Side-chain changes in a minibinder against Sulfurimonas thioredoxin

The site on this thioredoxin from Sulfurimonas sp. is built largely from loops, in which nonpolar side chains lie beside exposed backbone amides and carbonyls. The chemical problem is to cover the former without leaving the latter short of hydrogen-bond partners. All structures and binding effects described here were computed, and none was measured.

Target sequence: MNLLYKVSAVKNNLLKALLILGLFTTLTLQAKPKLMTSLTPLKVAIDAPKLYLEDDDEEMVDIKQFKGKVTIVNFWATWCPPCTREMGSLDNLYRTYKDKGLVLLAVNVGETSDAVFDFASLMTPELITPILYDKDSKAMEAWGAIGLPSTYVINKKGKIVYKAVGGRDFNDEKISKVIEALLNE

Starting binder, 70 residues: MKISFSNEYFIVPPGRQKALAELAEKDPEARALLLAANANRDDSEKFIELMLELYKLLKEERRREEEERQ

The predicted pose of the binder on its target:
């Protein structure tokens, strides 16, 4: 009588069923996708909307002060995970090009300077990114940013020429090439 | 399928989520766009594109309301 054979056959079929089930469950686990790596060109360059907001020193900053310079306007919040994922690379881009005339305005949406200070204390290295405060979210609305992060690249003539809706890796060479081209115009 | 206004790359603020939800309740085109965005949540570029179209409808409605107030 082949009792050992029957027990072995049952165990083999159960093992195959468990392996198939285990394979299905492992296929549902994926690493989080990387941030996007390019800027979207606007078909038609448009005038940048008004931006007139306080900085960390409660000094008013007007985007018109930066006409003649390439300016990046970025809308963000501390509770926005894709914002926090991109902030380091955005700060690196600013560090690389600020001495070549790049202006960065990181517009915080709907938060206090205390909330931003708490967030910034967790960053390594310390951010040098200039921060402006859109406490009532009116600048975000006027710029047509549906959500966060939203980034606008403004040429020396004060026109928006590129945008990024959603998180970006600003370390990508496709982005630095765009910034360099605009700086050399 | 759960309805979301956000994904891993892009977060719609809660107050705006409320405004978009209210629009989708009364405007069939807005509702269709919201459902289409949610059917494409795993395609971040498509999701964002559809959410931008939805936001255009909200902006148009707010402009009409402002004009009616005179």
């Amino acid at each position: 009588m082949n009792l050992l054979y029957k027990v072995s056959a049952v165990k083999n079929n159960l093992l195959k069923a468990l392996l198939i089930l285990g394979l299905f469950t492992t296929l549902t686990l994926q690493a989080k996708p990387k941030l996007m790596t390019s800027l979207t060109p606007l078909k038609v360059a448009i005038d940048a909307p008004k931006l007139y907001l306080e900085d960390d020193d409660e000094e008013m900053v007007d985007i018109k002060q930066f006409k003649g310079k390439v300016t990046i306007v970025n809308f963000w919040a501390t509770w926005c995970p894709p914002c926090t994922r991109e902030m380091g690379s955005l700060d690196n881009l600013y560090r690389t090009y600020k001495d070549k005339g790049l202006v960065l305005l990181a517009v915080n949406v709907g938060e206090t300077s205390d909330a931003v200070f708490d967030f910034a204390s967790l960053m390594t290295p310390e951010l040098i990114t200039p921060i402006l405060y859109d406490k009532d979210s009116k600048a975000m609305e006027a710029w047509g940013a549906i959500g966060l992060p939203s980034t606008y690249v403004i040429n020396k003539k004060g026109k928006i020429v590129y945008k990024a809706v959603g998180g970006r890796d600003f370390n990508d060479e496709k982005i630095s090439k765009v910034i360099e081209a605009l700086l050399n115009e | 399928m759960k309805i979301s206004f956000s994904n891993e790359y892009f977060i719609v603020p809660p107050g705006r989520q409320k405004a978009l939800a209210e629009l989708a309740e009364k405007d069939p085109e807005a509702r269709a766009l919201l459902l289409a965005a949610n059917a494409n949540r795993d395609d971040s570029e498509k999701f964002i594109e559809l959410m931008l179209e939805l936001y255009k409808l909200l902006k148009e409605e707010r402009r009409r309301e402002e004009e009616e107030r005179q």

In the starting model, a binder loop ran across the site, with Y9 and I11 making backbone hydrogen bonds to the main chain of target G167 and L148. Between them, binder F10 lay against target I146, G147, V165 and G166. Binder helices 1 and 3 added contacts with target I146 and V165. Each variant was made from, and compared with, the best design so far, called the baseline.

1. K59Y, in binder helix 3, left predicted affinity about the same. The lysine had only grazed target G144, and the tyrosine found no lasting partner, so this position appeared peripheral. The starting design remained the baseline.

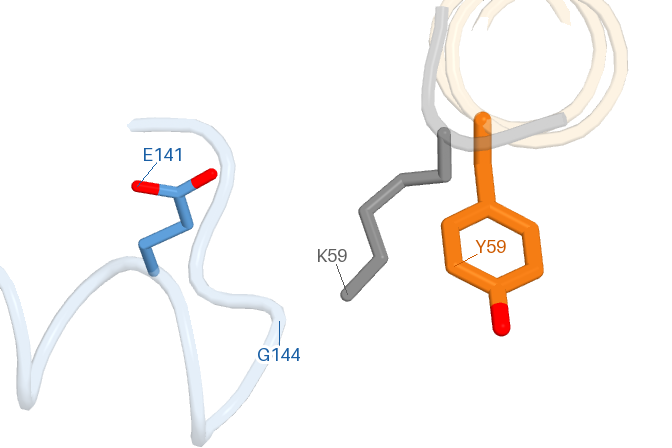
K59Y, with the old side chain gray, the new one orange, and target E141 and G144 blue. Dashes in these pictures mark polar contacts in a single prediction; the discussion ignores those that don't recur across predictions.

2. E8D and P13E in the loop, with K59L in helix 3, gave a far poorer predicted binder that could not be placed reliably. Binder E8 had made a backbone hydrogen bond to target R85, and P13 had rested against target W79 and M140. A carboxylate beside those nonpolar groups was a plausible liability, although its effect was not isolated.

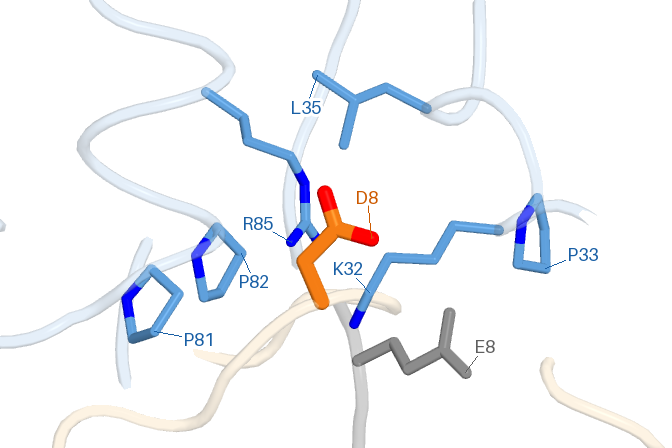
E8D, laid onto the earlier design's pose, with target residues including P33, P82 and R85.

3. The combination of Y9K, V12E and R16H underperformed badly in silico, leaving the binding mode uncertain. The binder's Y9 had covered target K34, L35 and M36, while V12 made only glancing contact. From helix 1, R16 had hydrogen-bonded to the backbone of target A145 and I146. Histidine's shorter reach or the new loop charges could have been responsible.

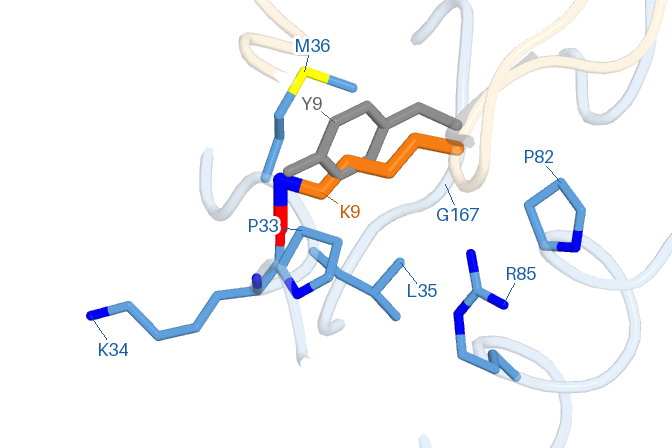
Y9K with target residues including K34, L35, M36 and G167.

4. Predicted affinity was lower with P14M, in binder helix 1. The proline had only brushed target W79, and the variant had no dependable pose, so contacts explained little. Proline restricts backbone rotation, and it may have steadied the junction between loop and helix.

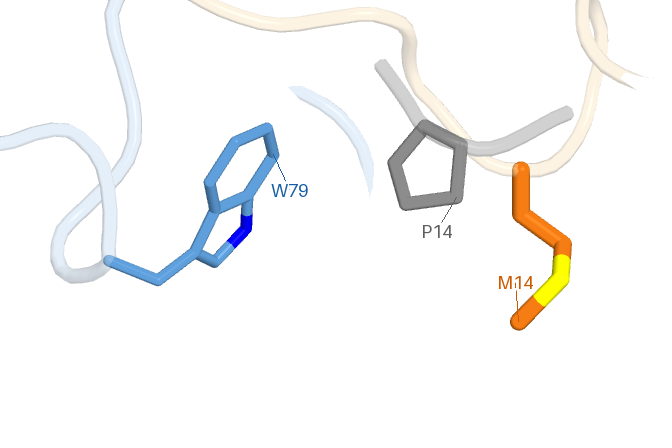
P14M, superimposed on the earlier design's pose, with target W79.

5. The loop change I11N made a poorer predicted binder, with no well-defined placement. Isoleucine had sat against target W79, C80 and P82 while its backbone paired with target L148. Asparagine is similar in size, but its amide is costly to remove from water, which probably suited this nonpolar patch less well.

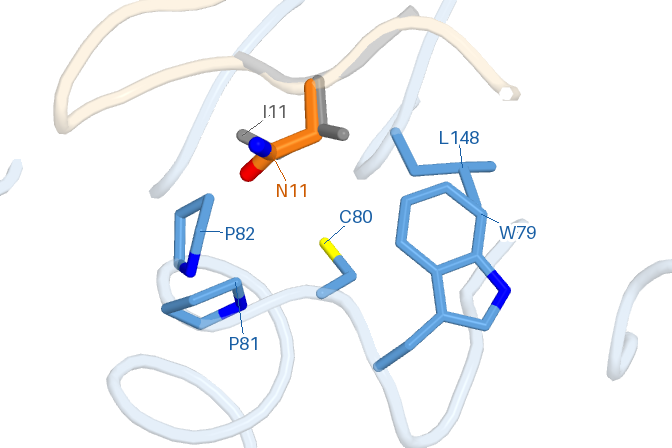
I11N with target W79, C80, P81, P82 and L148.

6. Together, I11E, V12Q and P14A lowered predicted affinity sharply, and no trustworthy pose emerged. The variant put a charge where binder I11 had met target W79 and P82, and it removed the helix 1 proline. Both positions had been sensitive to single changes, so the damage may have been shared.

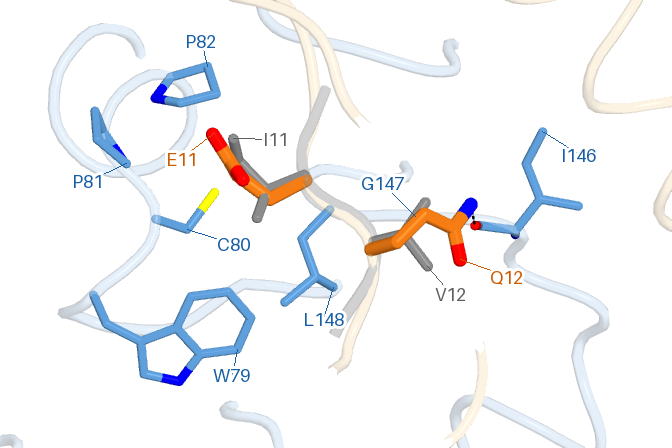
I11E and V12Q with target residues including W79, P82, I146 and L148.

7. With E8G in the loop, the binder performed about as well as the baseline in silico. Glycine preserved the backbone hydrogen bond to target R85, suggesting that the glutamate side chain contributed little. The change was not kept.

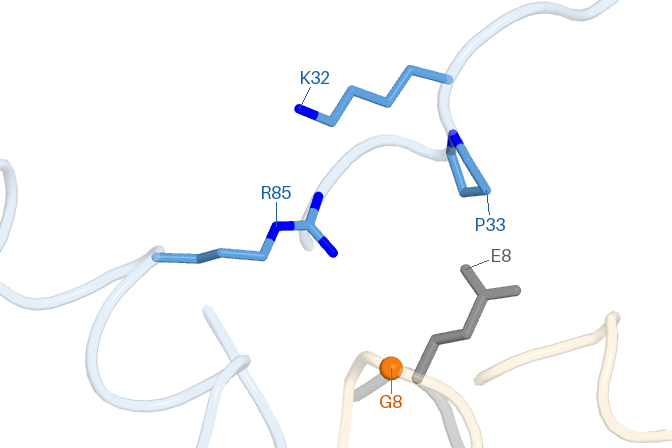
E8G with target K32, P33 and R85.

8. I11V left predicted affinity essentially unchanged and was not carried forward. Valine retained the contacts with target W79, C80 and P82 and the backbone bond to L148. Elsewhere, binder R16 gained a salt bridge to target E141 and binder I48 reached target M36, without net benefit. Unlike asparagine, a smaller branched hydrocarbon seemed sufficient here.

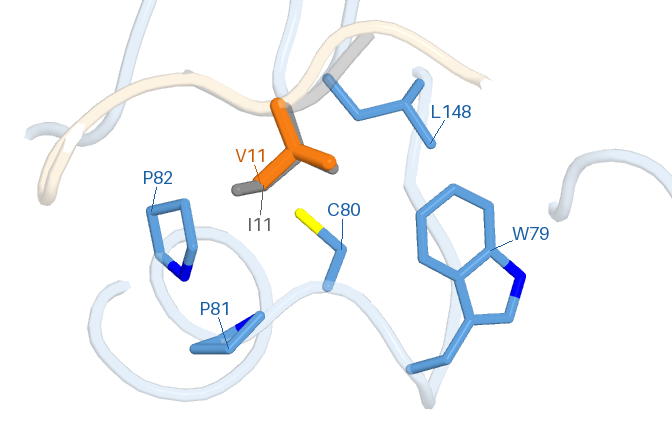
I11V with target W79, C80, P81, P82 and L148.

9. E45L, in helix 3, produced a much poorer predicted binder whose position on the target was unresolved. The glutamate had scarcely met target M36, so direct contacts did not account for so large a loss.

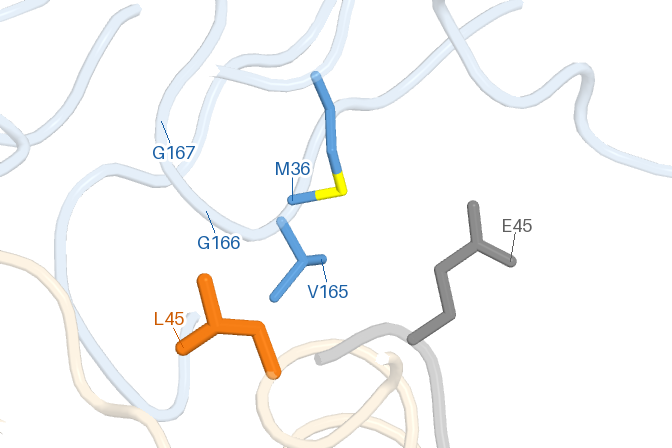
E45L, laid onto the earlier design's pose, with target M36, V165, G166 and G167.

10. A variant carrying F10A, I11V and R16Q underperformed in silico and lacked a reliable pose. Alanine removed the ring that had spanned target I146, G147, V165 and G166, and glutamine replaced the arginine that had bonded to the target backbone. Since I11V alone was neutral, suspicion fell on these two changes, which could not be separated.

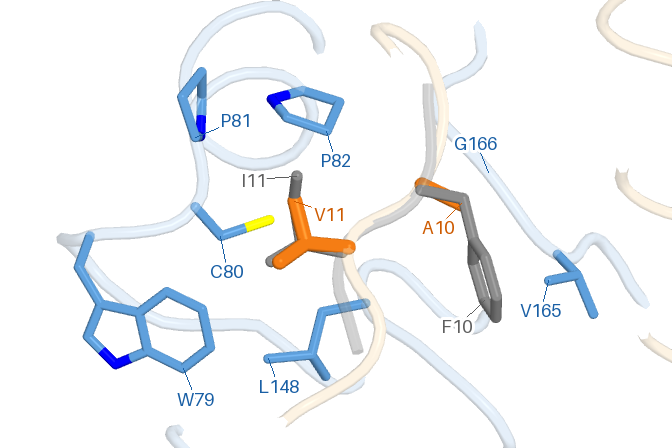
I11V and F10A with target residues including W79, P82, V165 and G166.

11. Predicted affinity was far lower for E8M, P13A and L52I together, and the complex could not be modelled with confidence. Alanine offered less surface than proline to target W79 and M140, while isoleucine reshaped a helix 3 side chain that had leaned on target I146. Either might have loosened the fit, and a role for E8M was not excluded.

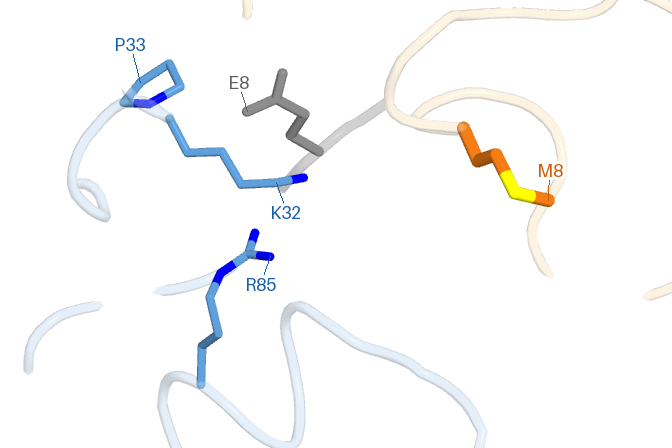
E8M, placed on the earlier design's pose, with target K32, P33 and R85.

12. I48D, in helix 3, underperformed severely in silico, with no convincing binding mode. The isoleucine had packed against target V165. A short, charged side chain would likely lose that hydrophobic contact and resist burial.

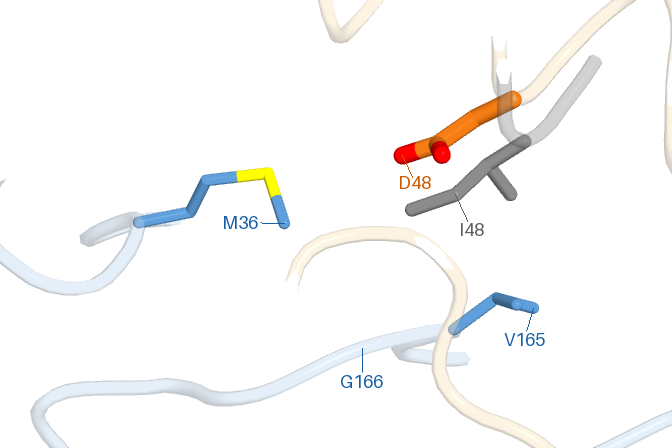
I48D, overlaid on the earlier design's pose, with target M36, V165 and G166.

13. The loop change P13M gave a far better predicted binder, which became the baseline. Methionine kept the contacts with target W79 and M140 and extended to L148. Its backbone also formed a hydrogen bond with that of target I146, while binder R16 lost its own bond there. Proline has no amide hydrogen to donate, so the gain plausibly combined a newly available NH with a longer, flexible nonpolar side chain.

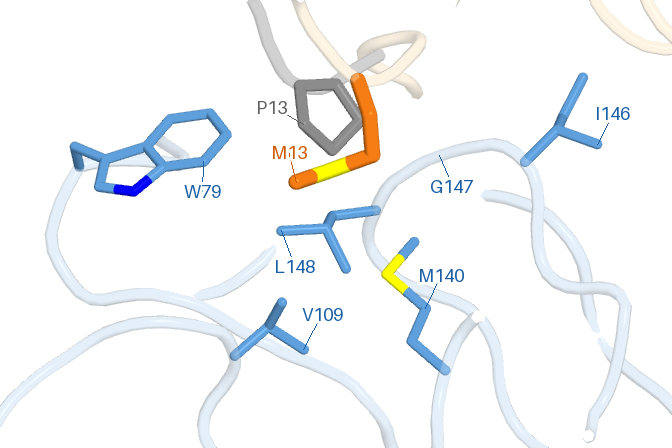
P13M with target residues including W79, M140, I146 and L148.

14. Combining E8N, M13Q and L52N made predicted affinity much lower than that of the new baseline, and the pose became uncertain. Polar amides replaced binder M13, which had contacted target W79, M140 and L148, and binder L52, which had contacted target I146. Lost hydrophobic packing was a reasonable explanation, though no single change could be blamed.

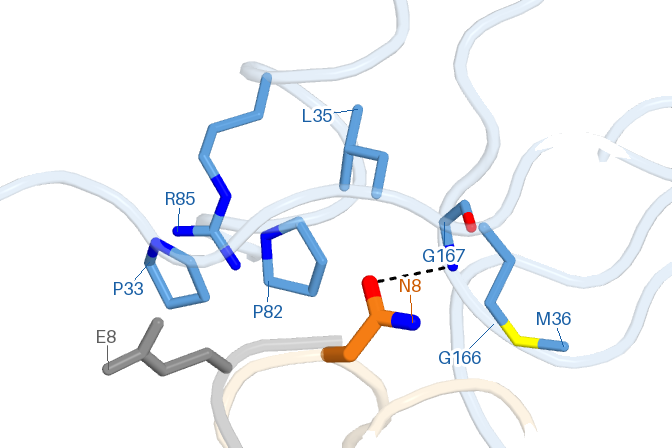
E8N with target residues including P33, L35, P82 and R85.

15. R16Y, in helix 1, outperformed the baseline in silico and was kept alongside M13. By this stage the arginine simply lay against target I146, and tyrosine did the same. An aromatic ring may cover isoleucine more favorably than a charged side chain, but the contacts themselves did not distinguish them.

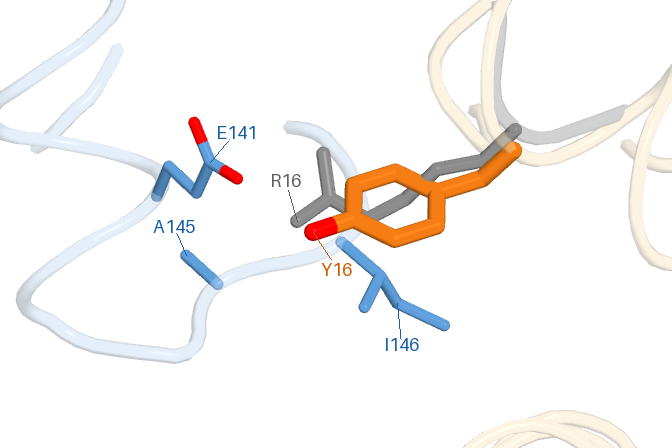
R16Y with target E141, A145 and I146.

16. I48L yielded a far poorer predicted binder. Leucine still touched target M36 and V165 from helix 3, but binder Y9 lost contact with target M36, and binder I11 with target C80. The different branching may have shifted how the binder sat, although these small losses did not clearly explain the size of the effect.

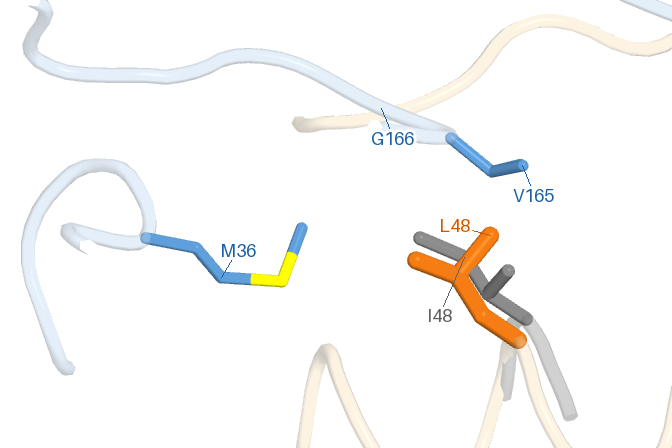
I48L with target M36, V165 and G166.

17. Predicted affinity was higher with Y9N, R41V and M51I, and all three entered the baseline. Binder N9 kept the hydrogen bonds to the backbone of target K34 and G167 but gave up tyrosine's packing against L35 and M36. Binder position 41, in a loop, made no persistent contact before or after, and position 51, in helix 3, still only skimmed target I146. Binder E8 lost a salt bridge to target R85, and I11 its contact with target C80. These contacts did not explain the gain, which belonged to the three changes as a set.

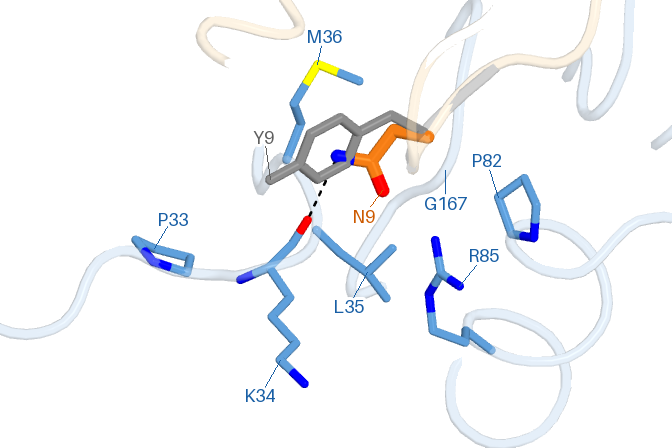
Y9N with target residues including K34, L35, M36 and G167.

The best design overall carried Y9N, P13M, R16Y, R41V and M51I. It was a far better predicted binder than the starting design, and its interface was modelled with confidence.

Final sequence: MKISFSNENFIVMPGYQKALAELAEKDPEARALLLAANANVDDSEKFIELILELYKLLKEERRREEEERQ

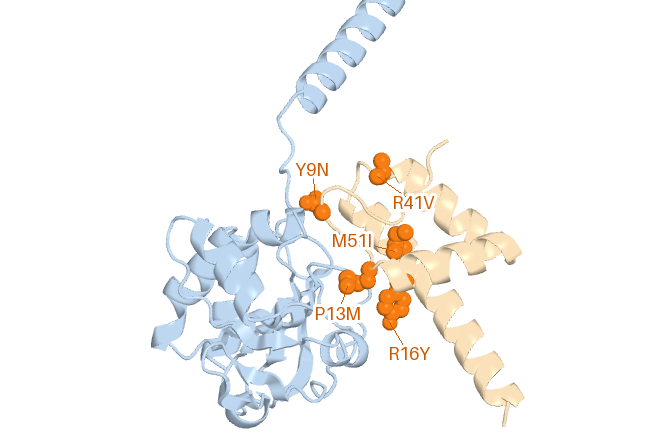
The final complex, with the target pale blue, the binder pale orange, and side chains that differ from the start as orange spheres.

The predictions favored a binder loop that paired its backbone with the target's, through positions 9, 11 and 13 to target G167, L148 and I146, respectively. The clearest single gain came from methionine at binder position 13, against target W79, M140, I146 and L148. Position 11 suited isoleucine or valine beside target W79 and P82, and binder F10, never changed alone, covered target G147, L148, V165 and G166. Positions 8 and 9 seemed to depend less on their side chains, keeping their backbone bonds as glycine and asparagine.

Around that loop, the models favored aromatic and aliphatic cover: binder Y16 and Y55 on target I146, binder I48 on target M36 and V165, and binder L52 on V165. Of these, only positions 16 and 48 were tested singly, and 48 accepted neither aspartate nor leucine. The predictions argued against polar or charged side chains at binder positions 11 and 48, and less directly at 13 and 52. They also warned against assuming that P14 and E45 were free to change merely because they hardly touched the target.